The binder covers a sheet of β-strands on its target, a bacterial LppA-like lipoprotein. This surface mixes hydrophobic side chains such as L78 and V111 with charged ones, including R126 and several acidic residues.

Target sequence: MRTSPAALLPVLVASALLGGCSAPGGLDPAEARDRFTTVLDDTQNEVGGEWENVDDPTARNCTIPLFVDGTRYPALRLADAPRDASEAAAAVTEYWQGLDYRVDSTAVGDVTELQGSGRGEVLVFRVSDDGMTLQGESECRPD

Starting 65-residue minibinder: DPFRRIILLELENGTIVVFTDDEEFEEYVEEVEEASKKANKRRKRVLKMLYKMQKERYEKYKKRQ

A model of the two together, with the target as the first chain:
Amino acid sequence: MRTSPAALLPVLVASALLGGCSAPGGLDPAEARDRFTTVLDDTQNEVGGEWENVDDPTARNCTIPLFVDGTRYPALRLADAPRDASEAAAAVTEYWQGLDYRVDSTAVGDVTELQGSGRGEVLVFRVSDDGMTLQGESECRPD
Amino acid sequence: DPFRRIILLELENGTIVVFTDDEEFEEYVEEVEEASKKANKRRKRVLKMLYKMQKERYEKYKKRQ
């Protein structure tokens, strides 16, 4: 928790009765982006291989329920095909489940697609003999 | 030679690459070109993979109609 100096609190009241952190509702968009991209970077390390990060740096607008404007960030990472696509998919599945993401697996032709859901993030891993992709979006957070 | 020529290039990410002669620079250019070709080949393969996925999804959608 980033501790606010007591002088920054209105009327200098800092107590457990106020509860929570000094930031409204949790992470700001940049912090949510950092958490999200750390998961992707670590996923790339779990799978191995030579990855190219080609993230679009442009933030995306999003809406949080009851019409609250927010911001989230996309990411896209590419790699050559792994030696064993099934092992790569299993490694990603195990890693994401260990972080408490729900993992759904779908076959689309010869491509295995894993979708990780949790923390308001979307994670997608794809693998085939043609290569791997890792992409998603960070949690939508208020501006 | 008491003074060597040192040429510095600052890349967009802040990385500084140092060259002491033209041969080092030419080697760097060749490495960049090979890395670029490798990246383009990877991107083409990935695009093909994604295109095949979309065709497969479309064909399944048509069968449900």

Every structure and binding effect here is computed, and none is measured. The starting design, our first lead, touches the target through helix 3. Each variant is built on the current lead and compared with it, and edits always refer to the binder.

## Variant 1

Q: Is L8S+R45K likely to strengthen binding?

A: Yes, it is predicted to. Binder position 8, in helix 1, has no steady contact before or after. In helix 3, K45 gives up arginine's salt bridge to target D80 and only grazes D130. These contacts do not explain the gain, but both edits enter the current lead.

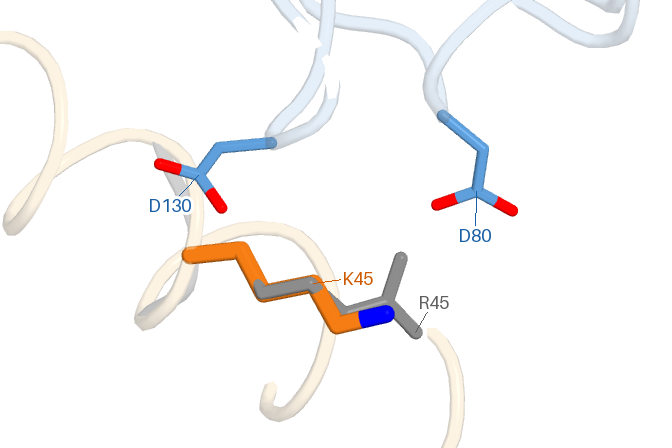
R45K near target D80 and D130, with the old side chain gray, the new one orange and target residues blue. Here and below, any dashes link polar atoms that lie close in one sampled model; the text goes by what most predictions agree on, which may be fewer bonds.

## Variant 2

Q: How does V46I affect affinity for the target?

A: Predicted affinity increases. Isoleucine lies against target L78 and T133, as valine does, and its extra carbon probably fills this largely nonpolar spot better. The edit is kept.

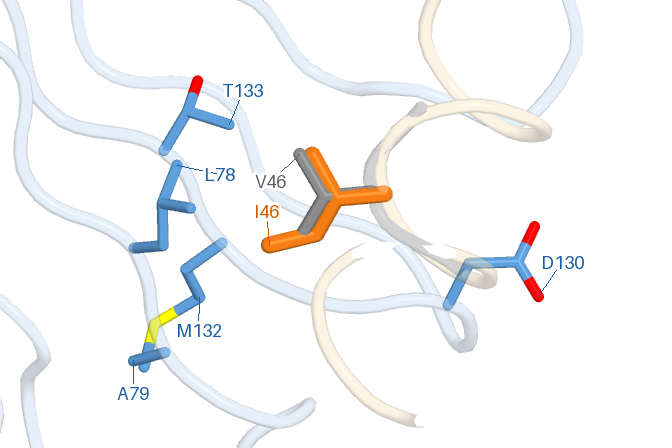
V46I with target L78, A79 and T133.

## Variant 3

Q: Could I7F+M53I+R64S boost binding?

A: Yes, it is predicted to boost binding greatly. The pose shifts and helix 1 joins in. Unlike isoleucine, F7 reaches target L76, T133 and Q135, while binder F3 meets L76 and L78, and R4 hydrogen-bonds to the backbone of D55. I53 keeps methionine's contacts with target V108, V111 and R126 but loses E113, and position 64 stays clear. The added interface plausibly explains the gain, though no edit is isolated. All three are kept.

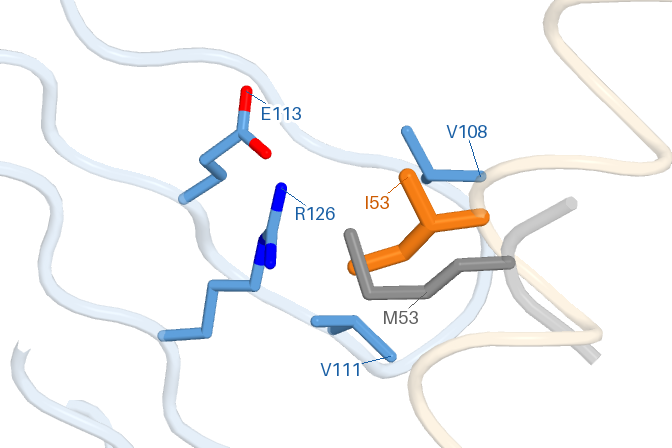
M53I with target V108, V111, E113 and R126.

## Variant 4

Q: Is R4N likely to tighten binding?

A: No, it is expected to weaken it sharply. Asparagine loses arginine's contacts with target D55 and D56, and binder F3 and F7 both leave L76. A long, positive side chain on this acidic loop seems to anchor helix 1. The current lead stands.

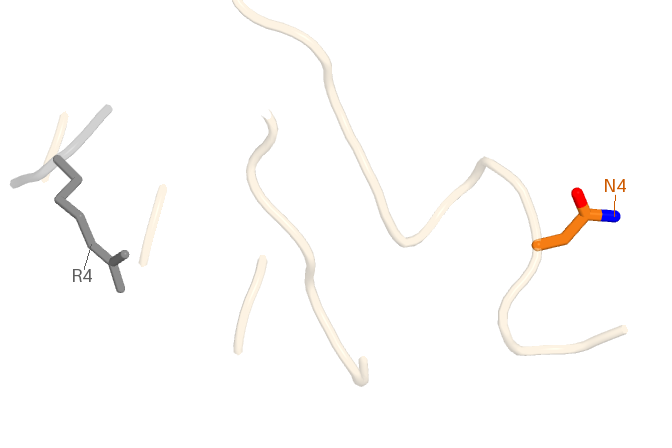
R4N, with the current lead overlaid on the variant's pose.

## Variant 5

Q: What does R4N+L11H+K60N do to affinity?

A: Predicted affinity falls steeply, so the edits are dropped. N4 again lacks the hydrogen bond to target D55. In the binder's loop, L11 rests on target V122, Q135 and G136, whereas H11 only brushes V122. Binder position 60 makes no steady contact either way. R4N alone could account for the loss.

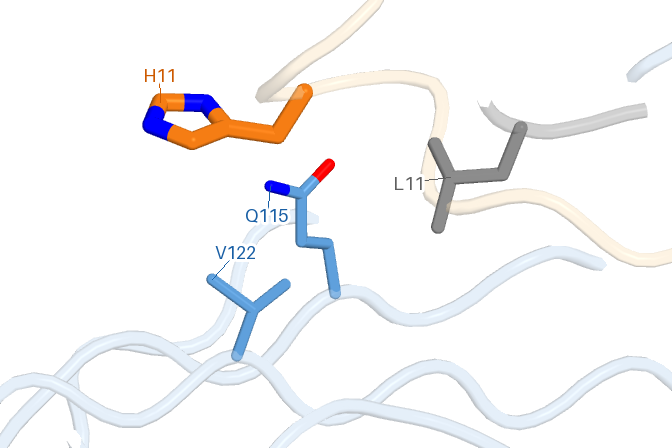
L11H near target Q115 and V122, with the current lead overlaid on the variant's pose.

## Variant 6

Q: Could F7L+S36A improve binding?

A: No, predicted binding stays level. L7 loses target T133 but holds L76 and Q135, suggesting that a smaller hydrophobic residue can serve here. Position 36, in helix 2, stays off the target. The current lead is unchanged.

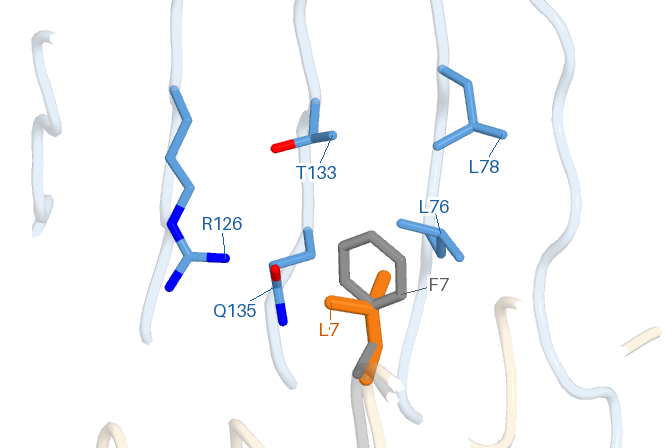
F7L with target L76, T133 and Q135.

## Variant 7

Q: Is G14F+R43Q likely to strengthen binding?

A: No, it is predicted to weaken it. F14 reaches target V122 but forfeits glycine's backbone hydrogen bond to E137. Neutral Q43 reduces a salt bridge with target E52 to a hydrogen bond. Either trade could be costly, and neither is kept.

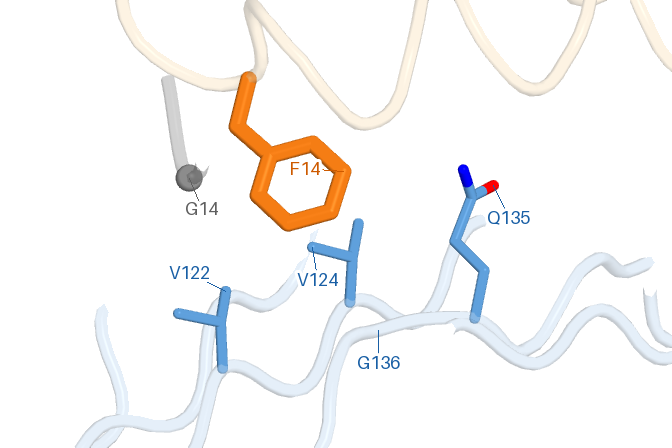
G14F near target V122, V124 and Q135, with the current lead overlaid on the variant's pose.

## Variant 8

Q: How does affinity respond to F7L+A35P?

A: Predicted affinity drops sharply, and we discard the pair. L7 now has no steady contact, and binder R4 loses its packing against target D55 and D56. Position 35 stays off the target, but since variant 6 tolerates F7L, proline is the likelier cause, perhaps by distorting helix 2.

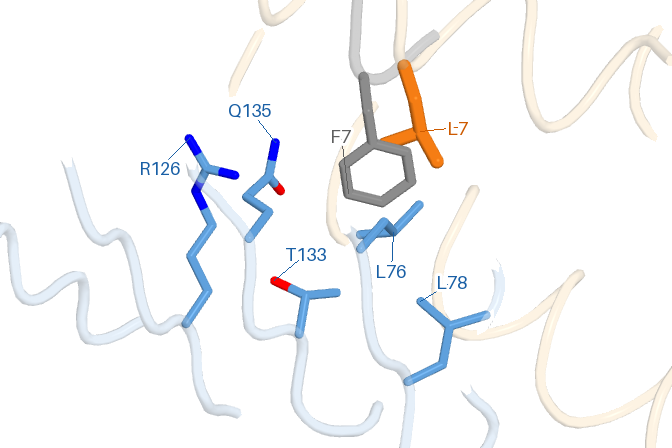
F7L near target L76, L78 and Q135.

## Variant 9

Q: Could K45H+L50A boost binding?

A: No, binding is expected to stay about the same. H45 sits against target D130 as lysine does, while A50 nearly loses leucine's contact with R126. Neither original side chain appears essential, unless the effects cancel. The current lead remains.

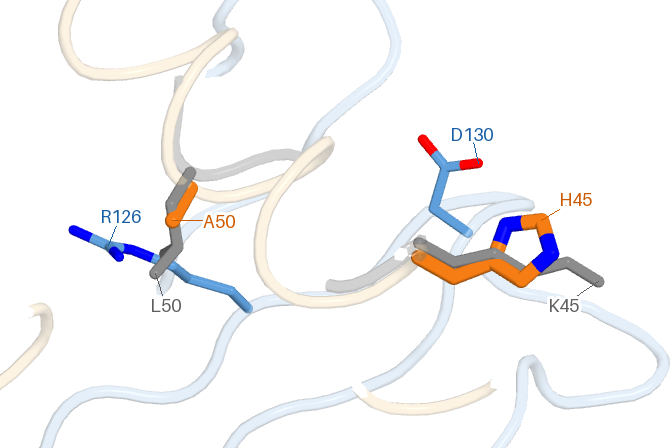
K45H+L50A with target R126 and D130.

## Variant 10

Q: Is F7H+M49R likely to tighten binding?

A: No, it is predicted to weaken it severely, and no reliable pose emerges. In the current lead, which stays, F7 covers target L76 and M49 lies across V111, R126, V127 and S128. Polar histidine may suit the first patch poorly, and arginine may be repelled by R126.

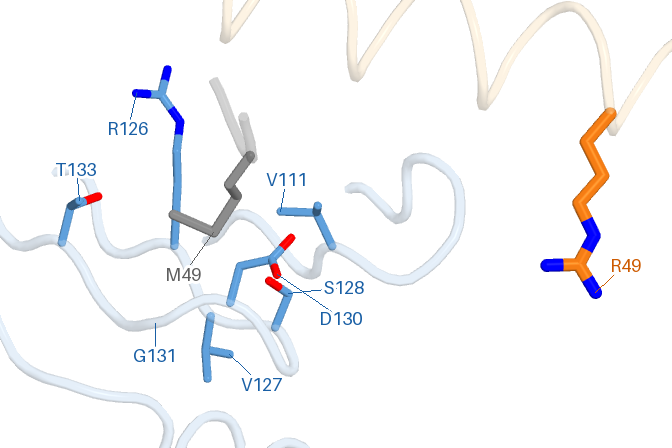
M49R near target V111, R126 and S128, with the variant placed on the current lead's pose.

## Variant 11

Q: What is the effect of R4E+F7M+K45G on affinity?

A: A large decrease is predicted. E4 and M7 lose the steady contacts of R4 and F7, and G45 hardly reaches target D130. Glutamate would face like charges at target D55 and D56, and glycine tends to loosen helices, but the causes cannot be separated. None is kept.

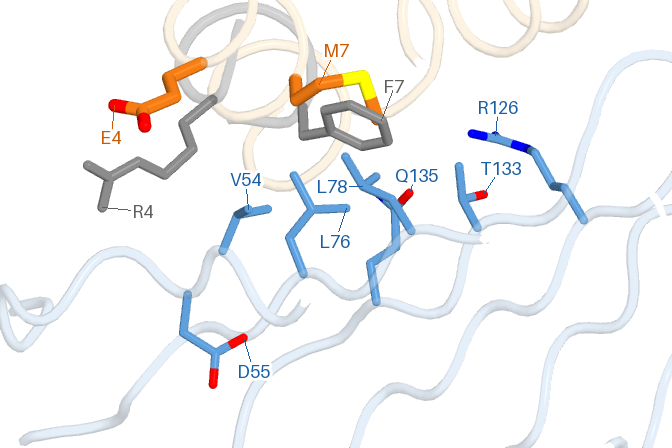
R4E+F7M near target V54, D55, L76 and Q135.

## Variant 12

Q: Could E10Y+R57Y enhance binding?

A: No, it is predicted to reduce binding greatly. Y10 loses glutamate's salt bridge to target R126. Y57 touches target V108 and removes a positive charge near R126, but trades the salt bridge with E113 for a hydrogen bond. Losing two charge pairs may outweigh those benefits, and the current lead stands.

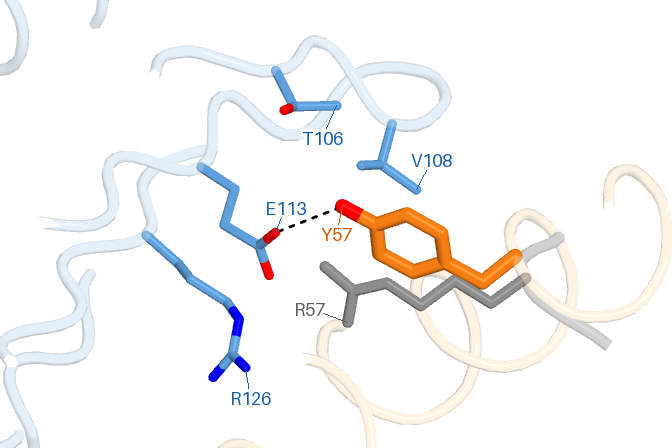
R57Y with target V108, E113 and R126.

## Variant 13

Q: Is L50R+I53V likely to strengthen binding?

A: No, it is expected to weaken it greatly. Both positions lose target R126: R50 only skims L76 and Q135, while V53 retains V108 and V111. The pose shifts, loosening helix 1. Since variant 9 tolerates A50, added bulk or charge there, or the smaller V53, seems more responsible than losing leucine. Both edits are dropped.

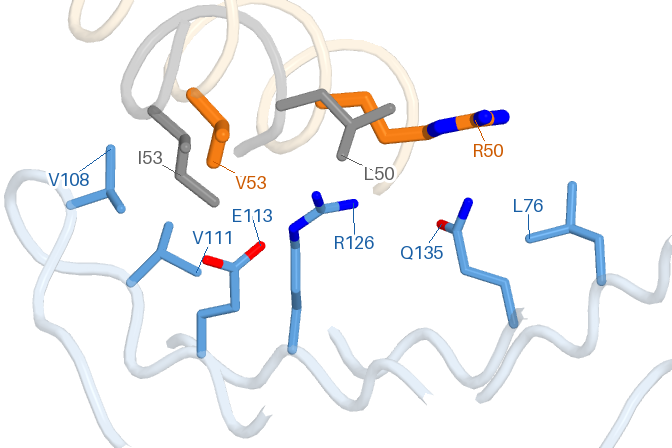
L50R+I53V near target L76, V108, V111 and R126.

## Variant 14

Q: How does L11H alone affect affinity?

A: Predicted affinity decreases sharply. Histidine hydrogen-bonds to target E137 but abandons V122, Q135 and G136, and binder G14 loses its own bond to E137. A polar contact apparently cannot replace leucine's hydrophobic fit, so L11 stays.

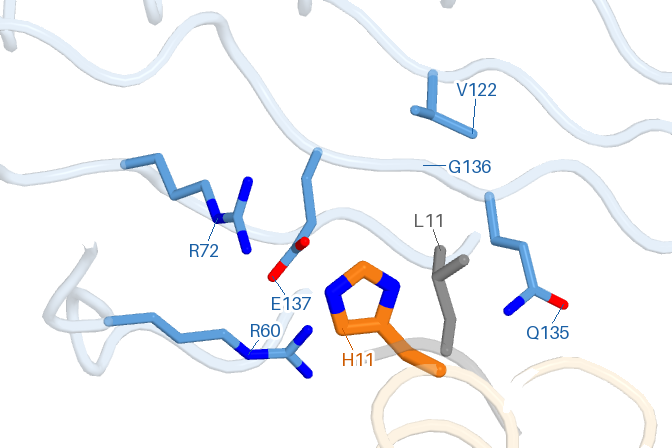
L11H with target V122, Q135, G136 and E137.

## Variant 15

Q: Could R4F+F7Q+I53W boost binding?

A: No, predicted binding falls drastically, and there is no dependable pose to inspect. The edits remove the positive charge beside target D55, put a polar group at L76, and may crowd V108 and V111. Any of these could contribute, and none is kept.

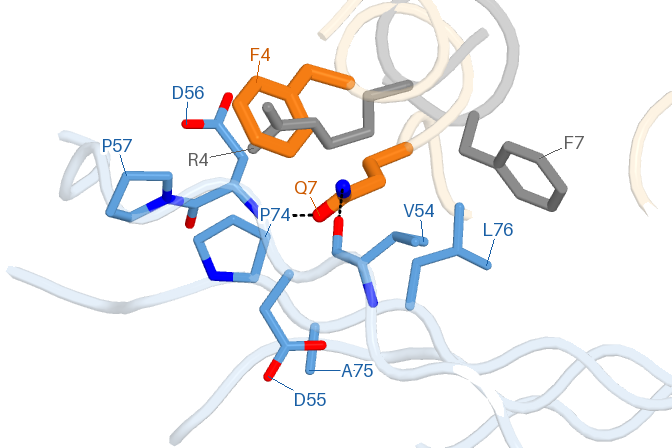
R4F+F7Q near target D55, D56 and L76.

## Variant 16

Q: Is D1S+I53L likely to tighten binding?

A: Yes, it is expected to. L53 keeps target V108 and V111 and exchanges R126 for E113, while position 1 has no steady contact either way. Binder F7 gains a backbone hydrogen bond to target Q135, and L11 adds V124. Leucine may seat the helix better, though removing a negative charge near an acidic target could also help. Both edits enter the current lead.

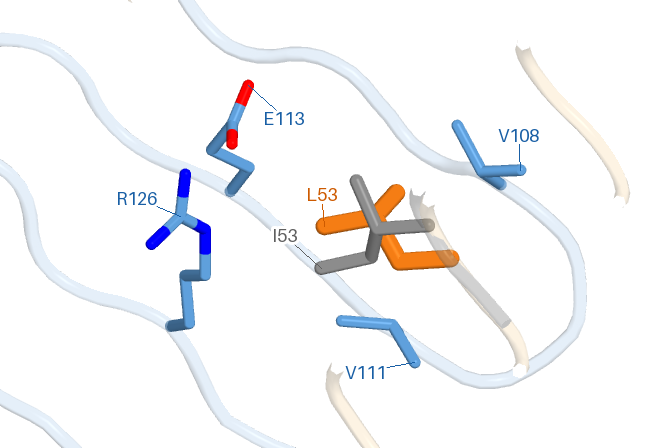
I53L with target V108, V111, E113 and R126.

## Variant 17

Q: What does F3R+F7H do to affinity?

A: Predicted affinity falls steeply. The two phenylalanines cover target L76, L78, T133 and Q135, whereas neither replacement holds a steady contact. Polar side chains seem ill suited to this leucine patch, and the current lead stands.

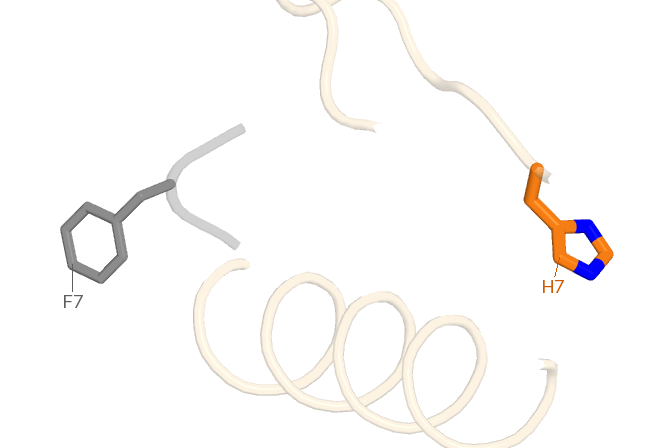
F3R+F7H, with the current lead overlaid on the variant's pose.

## The final design

The best design is variant 16, predicted to bind far better than the start. It carries D1S+I7F+L8S+R45K+V46I+M53L+R64S.

Final sequence: SPFRRIFSLELENGTIVVFTDDEEFEEYVEEVEEASKKANKRRKKILKMLYKLQKERYEKYKKSQ

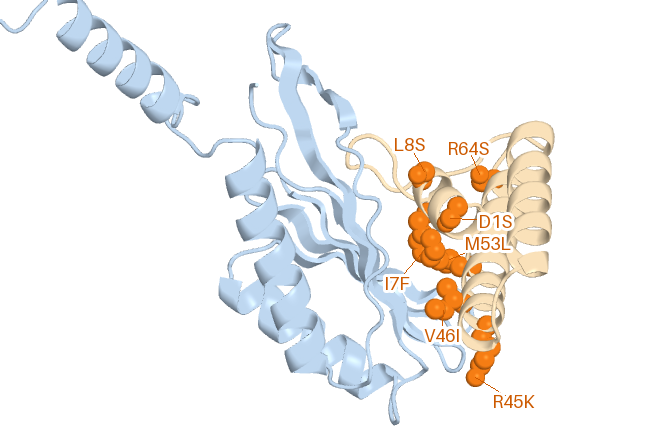
The final complex, with the target pale blue, the binder pale orange and side chains that differ from the start as orange spheres.

## What this target wants

The predictions favor a binder that engages the sheet with both helix 1 and helix 3. Single edits give the clearest evidence: R4 at the target's D55–D56 loop, L11 on V122 and its neighbors, and I46 on L78 and T133.

Combined edits suggest hydrophobic residues at binder positions 3 and 7 over target L76, with phenylalanine or leucine workable at 7, plus M49 and L53 around target V111. They also favor keeping binder G14 and the salt bridges from binder E10, R43 and R57 to target R126, E52 and E113, respectively. Binder positions 45 and 50 appear to allow some variation.

The predictions argue against polar residues on the hydrophobic patches, losing the arginine at position 4, and proline in helix 2. Extra positive charge near target R126 and tryptophan at binder position 53 also look risky, though neither is tested alone.